# A nanobody against an archaeal translation initiation factor

The starting design was a 118-residue nanobody modelled against translation initiation factor 2 subunit beta from Candidatus Lokiarchaeota. All structures and changes in binding described here came from computation, and none was measured.

Target sequence: MSEEEYTKLLDRAFEKIPEGFHETDRWKIPTARLEFEGKNTLIVNFKEIIENLKRDDKHFIKFILQEVGTAGGIKGNKAILKGKQKLSTIDRLIKNYCEKFVICETCLKPDTVIIKEGRSHLLVCHACGTRHPVKL

Starting nanobody: QVQLVEYGGGSVQAGGYLRLSCVASGSGADLFVAGWYRQAPGKERELVASIFISGRAHYADSVKGRFTISRDNAKNTVYLQMNSLKPEDTAVYYCAAVSVSDLGKVYWGQGTQVTVSS

The two are predicted to dock like this:
């Protein structure tokens, strides 16, 4: 791949970033709001968390469910998890998600996207150009 | 907002060791991620190591096995233990960090000199 073609691919990836990414959305890590429904836990602000993270909702919920070790899924604007979960646990996992899939470990900036390259996915930092393989 | 101050720089002979500290203070001193960077004369600034609030760390290839980054969240302090120092490690070392309260802003310290003589 030529340098010119590589630069074009980066420019196209950057153009797909939501418009608010580069300014006033420099933002704190979202925190969850929980409600309980019987023996289940609802993340009632799930849609807001996803919009803040600018990542795929199915990938995010899969990460949460795997780390908790429970079943659940997306329910409208909310997420449902089996069992009564602690807020501190869910908030810690949101932070862990950000460190694995949002923040560049080289330059510390959140200016990243996930792209598919062949069978692999990469976390690409638009601030420093670092490319890091990630598992979705 | 967040102020970062580095401590522990100095001069040592090759094969020696130093421990750097970076103390964060001010509102928002709860660090999500922090890193140590270095810049030698005539060179570009480069990452040495970074560490997330979880304790997950990343190292430059040139320092793996010799340097260890760690953090004490209760003291808002990040450490760099530098063992088996080489003349090539001579540089100004900078602390940088991002607060949990604003992921878009990187704070920088003033730097501390590390000199490793043959």

Residues are numbered sequentially along each chain, not by an antibody scheme.

The nanobody sat across two target loops and a stretch of helix. In CDR1, F32 lay against target I29, C98, E99 and I103, and V33 against target L108. In CDR2, F52 covered target E99, I103 and E105, with S50, S54 and R56 making polar contacts nearby. In CDR3, L103 formed a backbone hydrogen bond with target W27 and rested on target W27, I29 and I103. Framework residues Y37 and L47 met target T106.

## CDR1 and the nonpolar surface

The first mutant, F32->Y, added a hydroxyl to the ring lying against target I29, C98, E99 and I103. It ranked far worse than the start and could not be placed reliably on the target. The hydroxyl may have lacked room or a partner in these largely nonpolar surroundings.

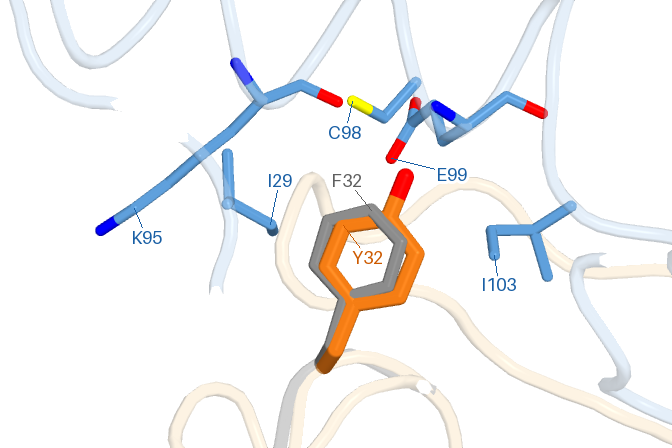
F32->Y overlaid on the earlier pose near target I29, C98, E99 and I103, with the old side chain gray, the new one orange and target residues blue. Here and below, any dashes link polar atoms that lie close in one sampled model; the description keeps to bonds found in a majority of the models.

The next mutant combined V33->Y, A96->M, A97->D and D102->Y. V33 had rested on target L108, which both alanines only grazed, while D102 had brushed target R26 and W27. Predicted affinity fell sharply, and no dependable binding pose emerged. Crowding around target L108 was plausible, but no single replacement could be blamed.

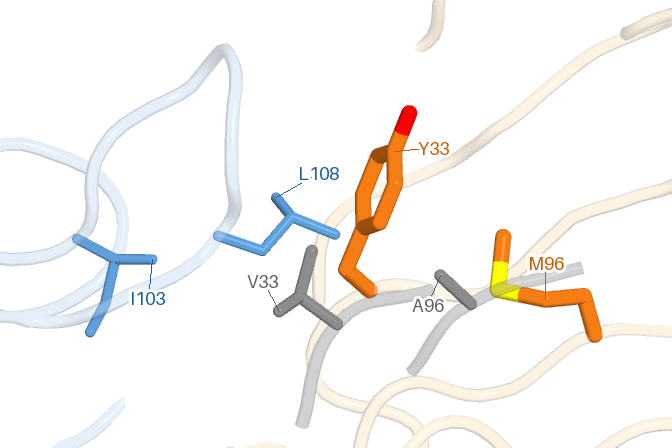
V33->Y and A96->M beside target I103 and L108.

## CDR2 and the target's glutamates

F52->E put a carboxylate in place of the ring covering target E99, I103 and E105. This mutant ranked far worse, with an uncertain pose. It probably suffered both from lost nonpolar contact and from placing a negative charge beside the target's glutamates.

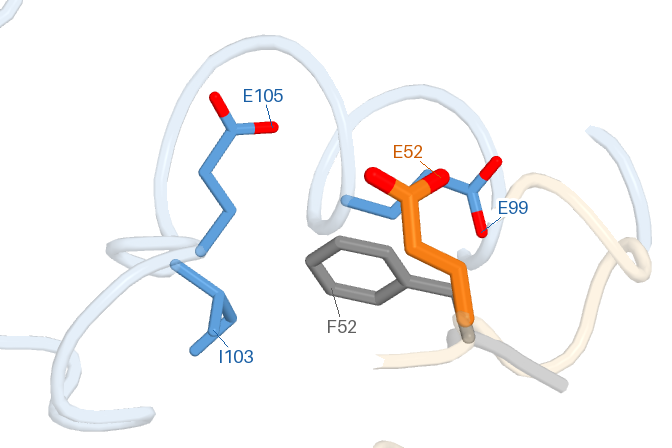
F52->E overlaid on the earlier pose, with target E99, I103 and E105.

F52->N changed the same ring to a neutral amide and came with L103->W, at the leucine touching target W27, I29 and I103. Predicted affinity again dropped steeply, leaving no trustworthy pose. Asparagine may have covered too little surface, or tryptophan may have been too bulky.

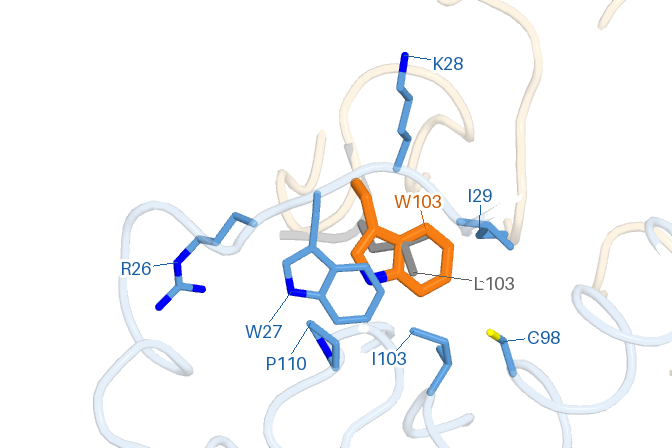
L103->W overlaid on the earlier pose, near target W27, I29, I103 and P110.

F52->N was also paired with R56->Y. The arginine had formed a salt bridge with target E105 and a hydrogen bond to the backbone of target E99. The pair ranked far worse and had no well-defined placement. Loss of the F52 ring was the common thread in these mutants, although the arginine could also have mattered.

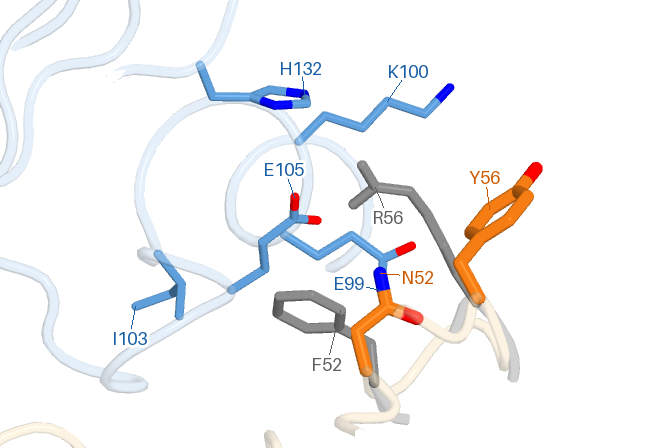
R56->Y and F52->N overlaid on the earlier pose, with target E99, K100, I103 and E105.

## CDR3 and the neighbouring loops

V100->M lengthened a side chain that had only skimmed target K28 and I29. Predicted affinity rose, and this mutant became the working design. M100 lay against target I29 and K95, suggesting that the longer chain reached surface that valine had left uncovered. The pose also shifted: H58 gained a hydrogen bond to target E105, and D102 settled against target R26 and hydrogen-bonded to the backbone of target W27.

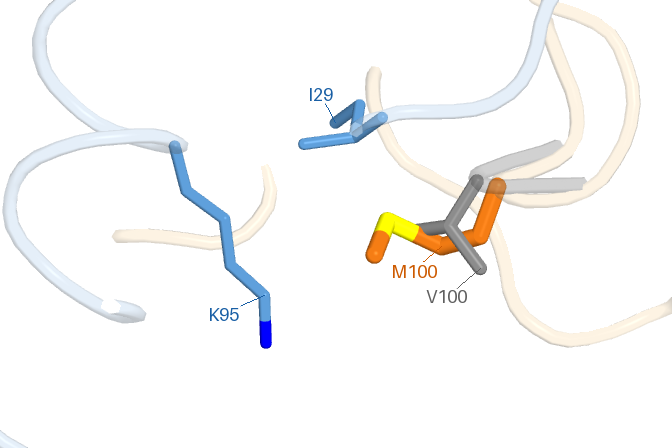
V100->M with target I29 and K95.

On that background, I53->K was combined with V98->W. I53 had made marginal contact with target E99, and V98 had rested on target L108. The mutant ranked far worse than the working design, and its pose was unreliable. Tryptophan might have crowded target L108, or lysine might have been repelled by target K95.

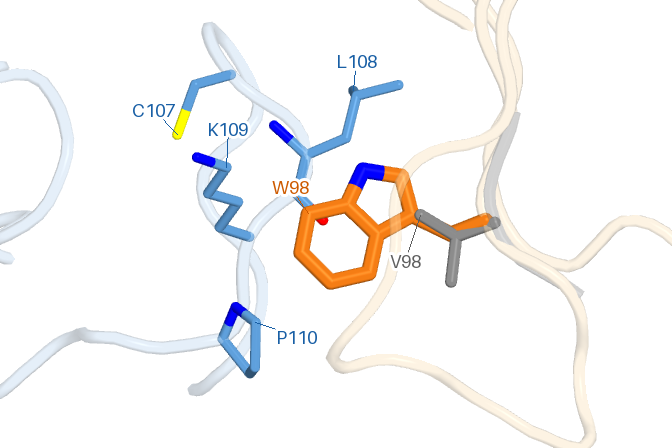
V98->W overlaid on the earlier pose, beside target C107, L108, K109 and P110.

Another mutant carried F32->Y, S50->D, I53->V and S101->P. F32 had occupied the patch around target I29 and I103, and S50 had hydrogen-bonded to the backbone of target E105. I53 had grazed target E99, and S101 target R26, W27 and K28. Predicted affinity fell a long way, with no credible pose. The tyrosine had already been costly alone, so little could be inferred about its companions.

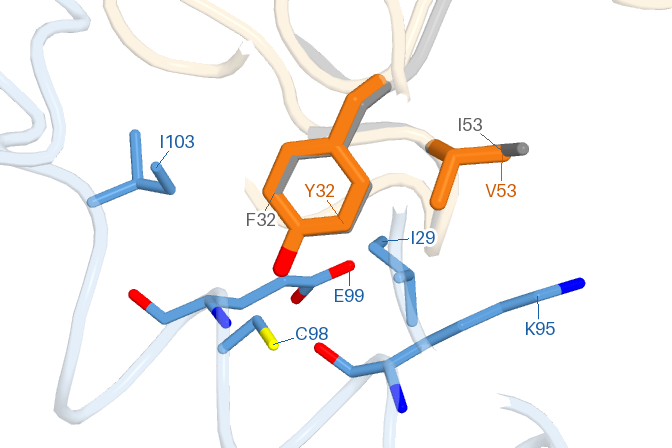
F32->Y and I53->V overlaid on the earlier pose, with target I29, K95, C98, E99 and I103.

F32->L, made alone, kept the side chain against target I29, C98, E99 and I103 nonpolar but made it smaller. It ranked far worse and could not be positioned with confidence. With these neighbours, leucine may have left too much space unfilled.

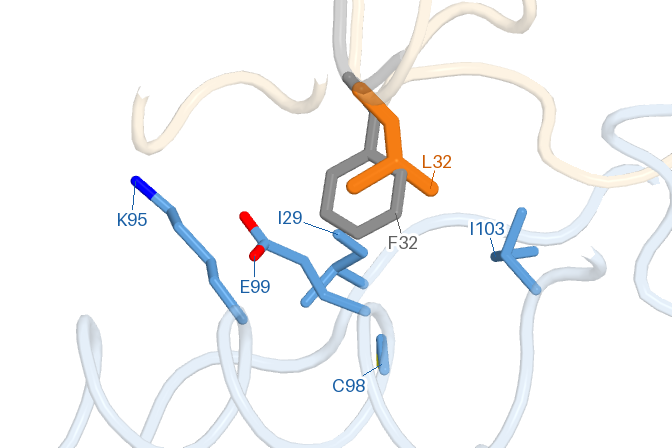
F32->L overlaid on the earlier pose, among target I29, K95, C98, E99 and I103.

## The charged rim

I53->D and G104->R introduced charges where contact had been faint, with target E99 for the isoleucine and target W27 and P110 for the glycine. The pair ranked better and became the working design. D53 formed a salt bridge with target K95, while R104 lay on target W27 and hydrogen-bonded to the backbone of target D25.

These gains apparently outweighed the like charges nearby, target E99 for D53 and target K54 for R104, and the loss of contact between M100 and target I29. How the benefit divided between the replacements was unknown.

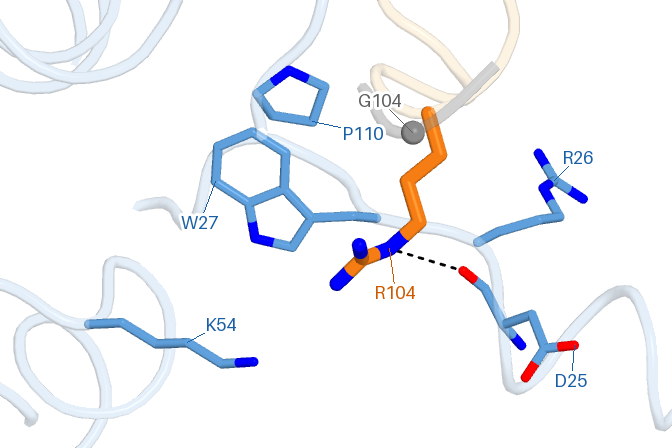
G104->R with target D25, R26, W27, K54 and P110.

D53->I and R104->G undid that pair, removing the side chains that had engaged target K95, D25 and W27. They came with S101->A and D102->N, both facing the target loop around R26 and W27. Predicted affinity fell. A101 and N102 kept their predecessors' contacts, but I53 and G104 again scarcely reached the target. M100 regained target I29 and R56 formed a salt bridge with target E99, which apparently did not make up for the lost rim contacts.

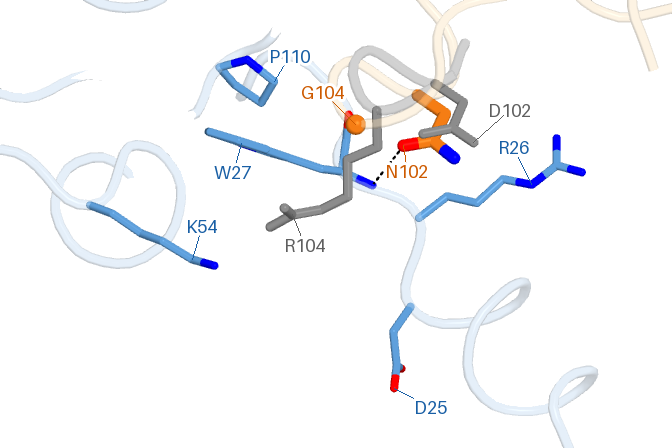
R104->G and D102->N near target D25, R26, W27 and K54.

## CDR2 and its surroundings

S50->L, R56->Y, A96->S and A97->I were made together. S50 had bonded to the backbone of target E105, R56 by now lay against target K100, and the alanines had brushed target L108. The mutant ranked far worse. L50 touched target E105 and L108 but lost the hydrogen bond, S96 still grazed target L108, and Y56 and I97 made no lasting contact. Although Y37 and R104 gained interactions, F52 came away from target I103 and E105, and L103 from target I103. The centre of the interface seemed to have loosened.

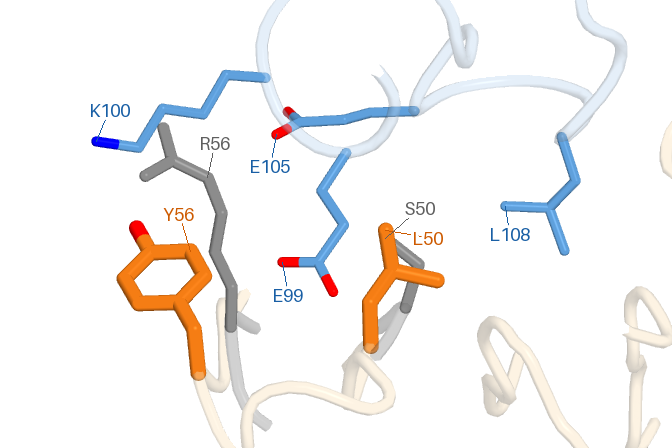
S50->L and R56->Y with target E99, K100, E105 and L108.

The next mutant combined F52->R, D53->H, M100->Q and D102->Q. F52 had covered target E99, I103 and E105, D53 and M100 had engaged target K95, and D102 had met target R26 and W27. Predicted affinity dropped heavily. R52 and H53 hydrogen-bonded to target E99, Q100 did so to target K95, and Q102 kept the old contacts. However, the salt bridge to target K95 was gone, and neither R52 nor L103 lay on target I103, though V33 now did. New hydrogen bonds were probably poor compensation for these losses.

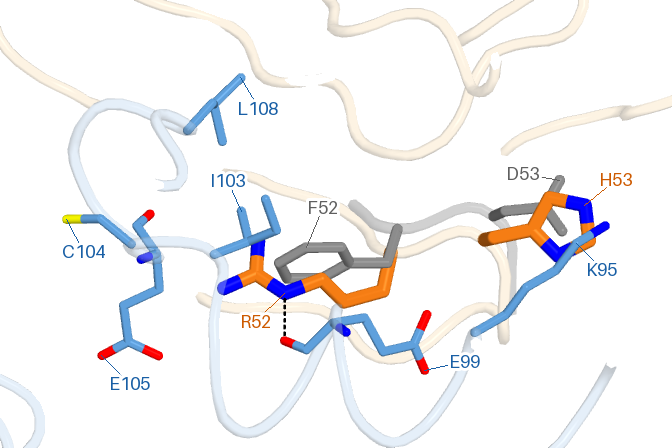
F52->R and D53->H beside target K95, E99, I103 and E105.

## Where CDR3 and CDR1 meet the target

D102->N alone removed the charge from a residue resting on target R26 and bonded to the backbone of target W27. Predicted affinity was essentially unchanged, and the working design kept its aspartate. N102 preserved both contacts, although R104 lost its hydrogen bond to target D25. The charge therefore seemed dispensable.

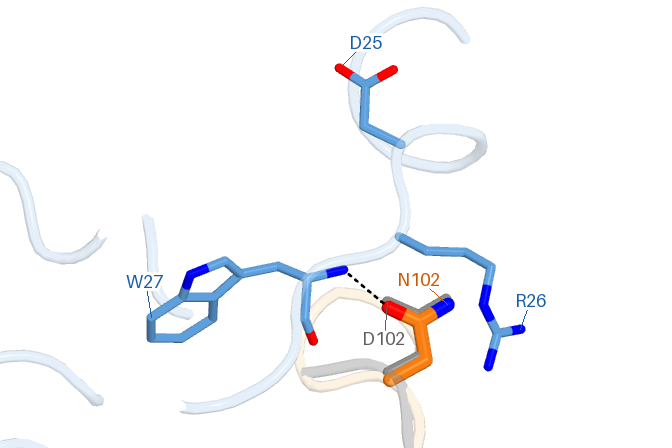
D102->N with target D25, R26 and W27.

G28->S, F32->L, M100->F and D102->N were then combined. G28 had no persistent contact, F32 had touched target I29, K95, C98, E99 and I103, M100 target K95, and D102 target R26 and W27. This mutant ranked better and became the working design. S28 stayed clear of the target, and N102 retained the aspartate's contacts. L32 kept target I29, E99 and I103, while F100 spanned target I29 and K95. D53 also settled against target K95 and gained a backbone hydrogen bond to target E99.

F32->L had been very costly beside M100, so the new ring at position 100 may have made up for the one removed. That remained an inference, since other residues, including D53 and R104, also differed between those mutants.

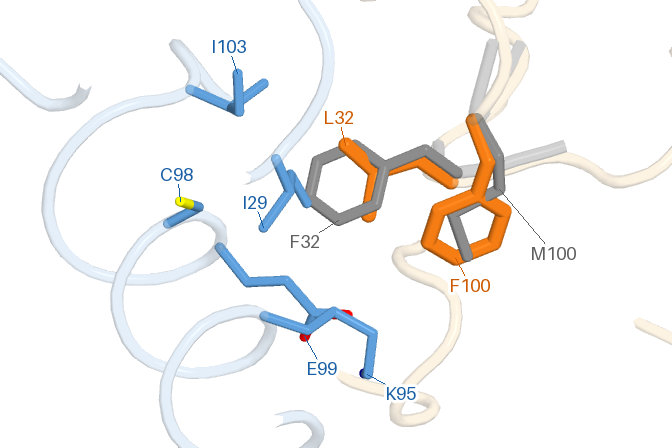
F32->L and M100->F with target I29, K95, C98, E99 and I103.

## What the target wants from a binder

This last mutant was the best overall. It ranked far better than the start and had a confidently predicted interface, carrying G28->S, F32->L, I53->D, V100->F, D102->N and G104->R.

Final nanobody: QVQLVEYGGGSVQAGGYLRLSCVASGSSADLLVAGWYRQAPGKERELVASIFDSGRAHYADSVKGRFTISRDNAKNTVYLQMNSLKPEDTAVYYCAAVSFSNLRKVYWGQGTQVTVSS

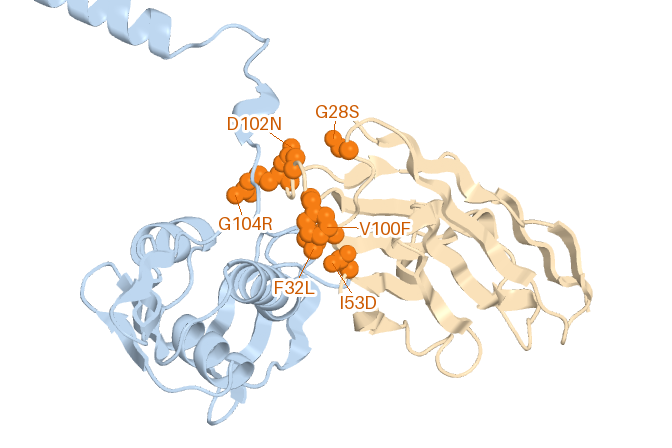
The final complex, with the target pale blue, the binder pale orange and side chains that differ from the start as orange spheres.

The predictions favored nonpolar cover over target I29 and I103, supplied by binder positions 32, 52, 100 and 103. Every mutant lacking F52 ranked far worse, and L103 was retained throughout. Position 100 suited a large hydrophobic side chain reaching target K95. Position 32 suited phenylalanine, or leucine in the design that also had F100.

Around that core, the predictions favored D53 facing target K95 together with R104 lying on target W27, which in the final design also formed a salt bridge with target D111. Position 102 accepted aspartate or asparagine. S50, S54 and H58 supplied hydrogen bonds to target E99 and E105.

The predictions argued against tyrosine at position 32 and polar or charged residues at 52. Bulky replacements at 33, 50, 56, 98 and 103 also appeared only in much lower-ranked mutants, but always alongside other changes, so those warnings were less certain.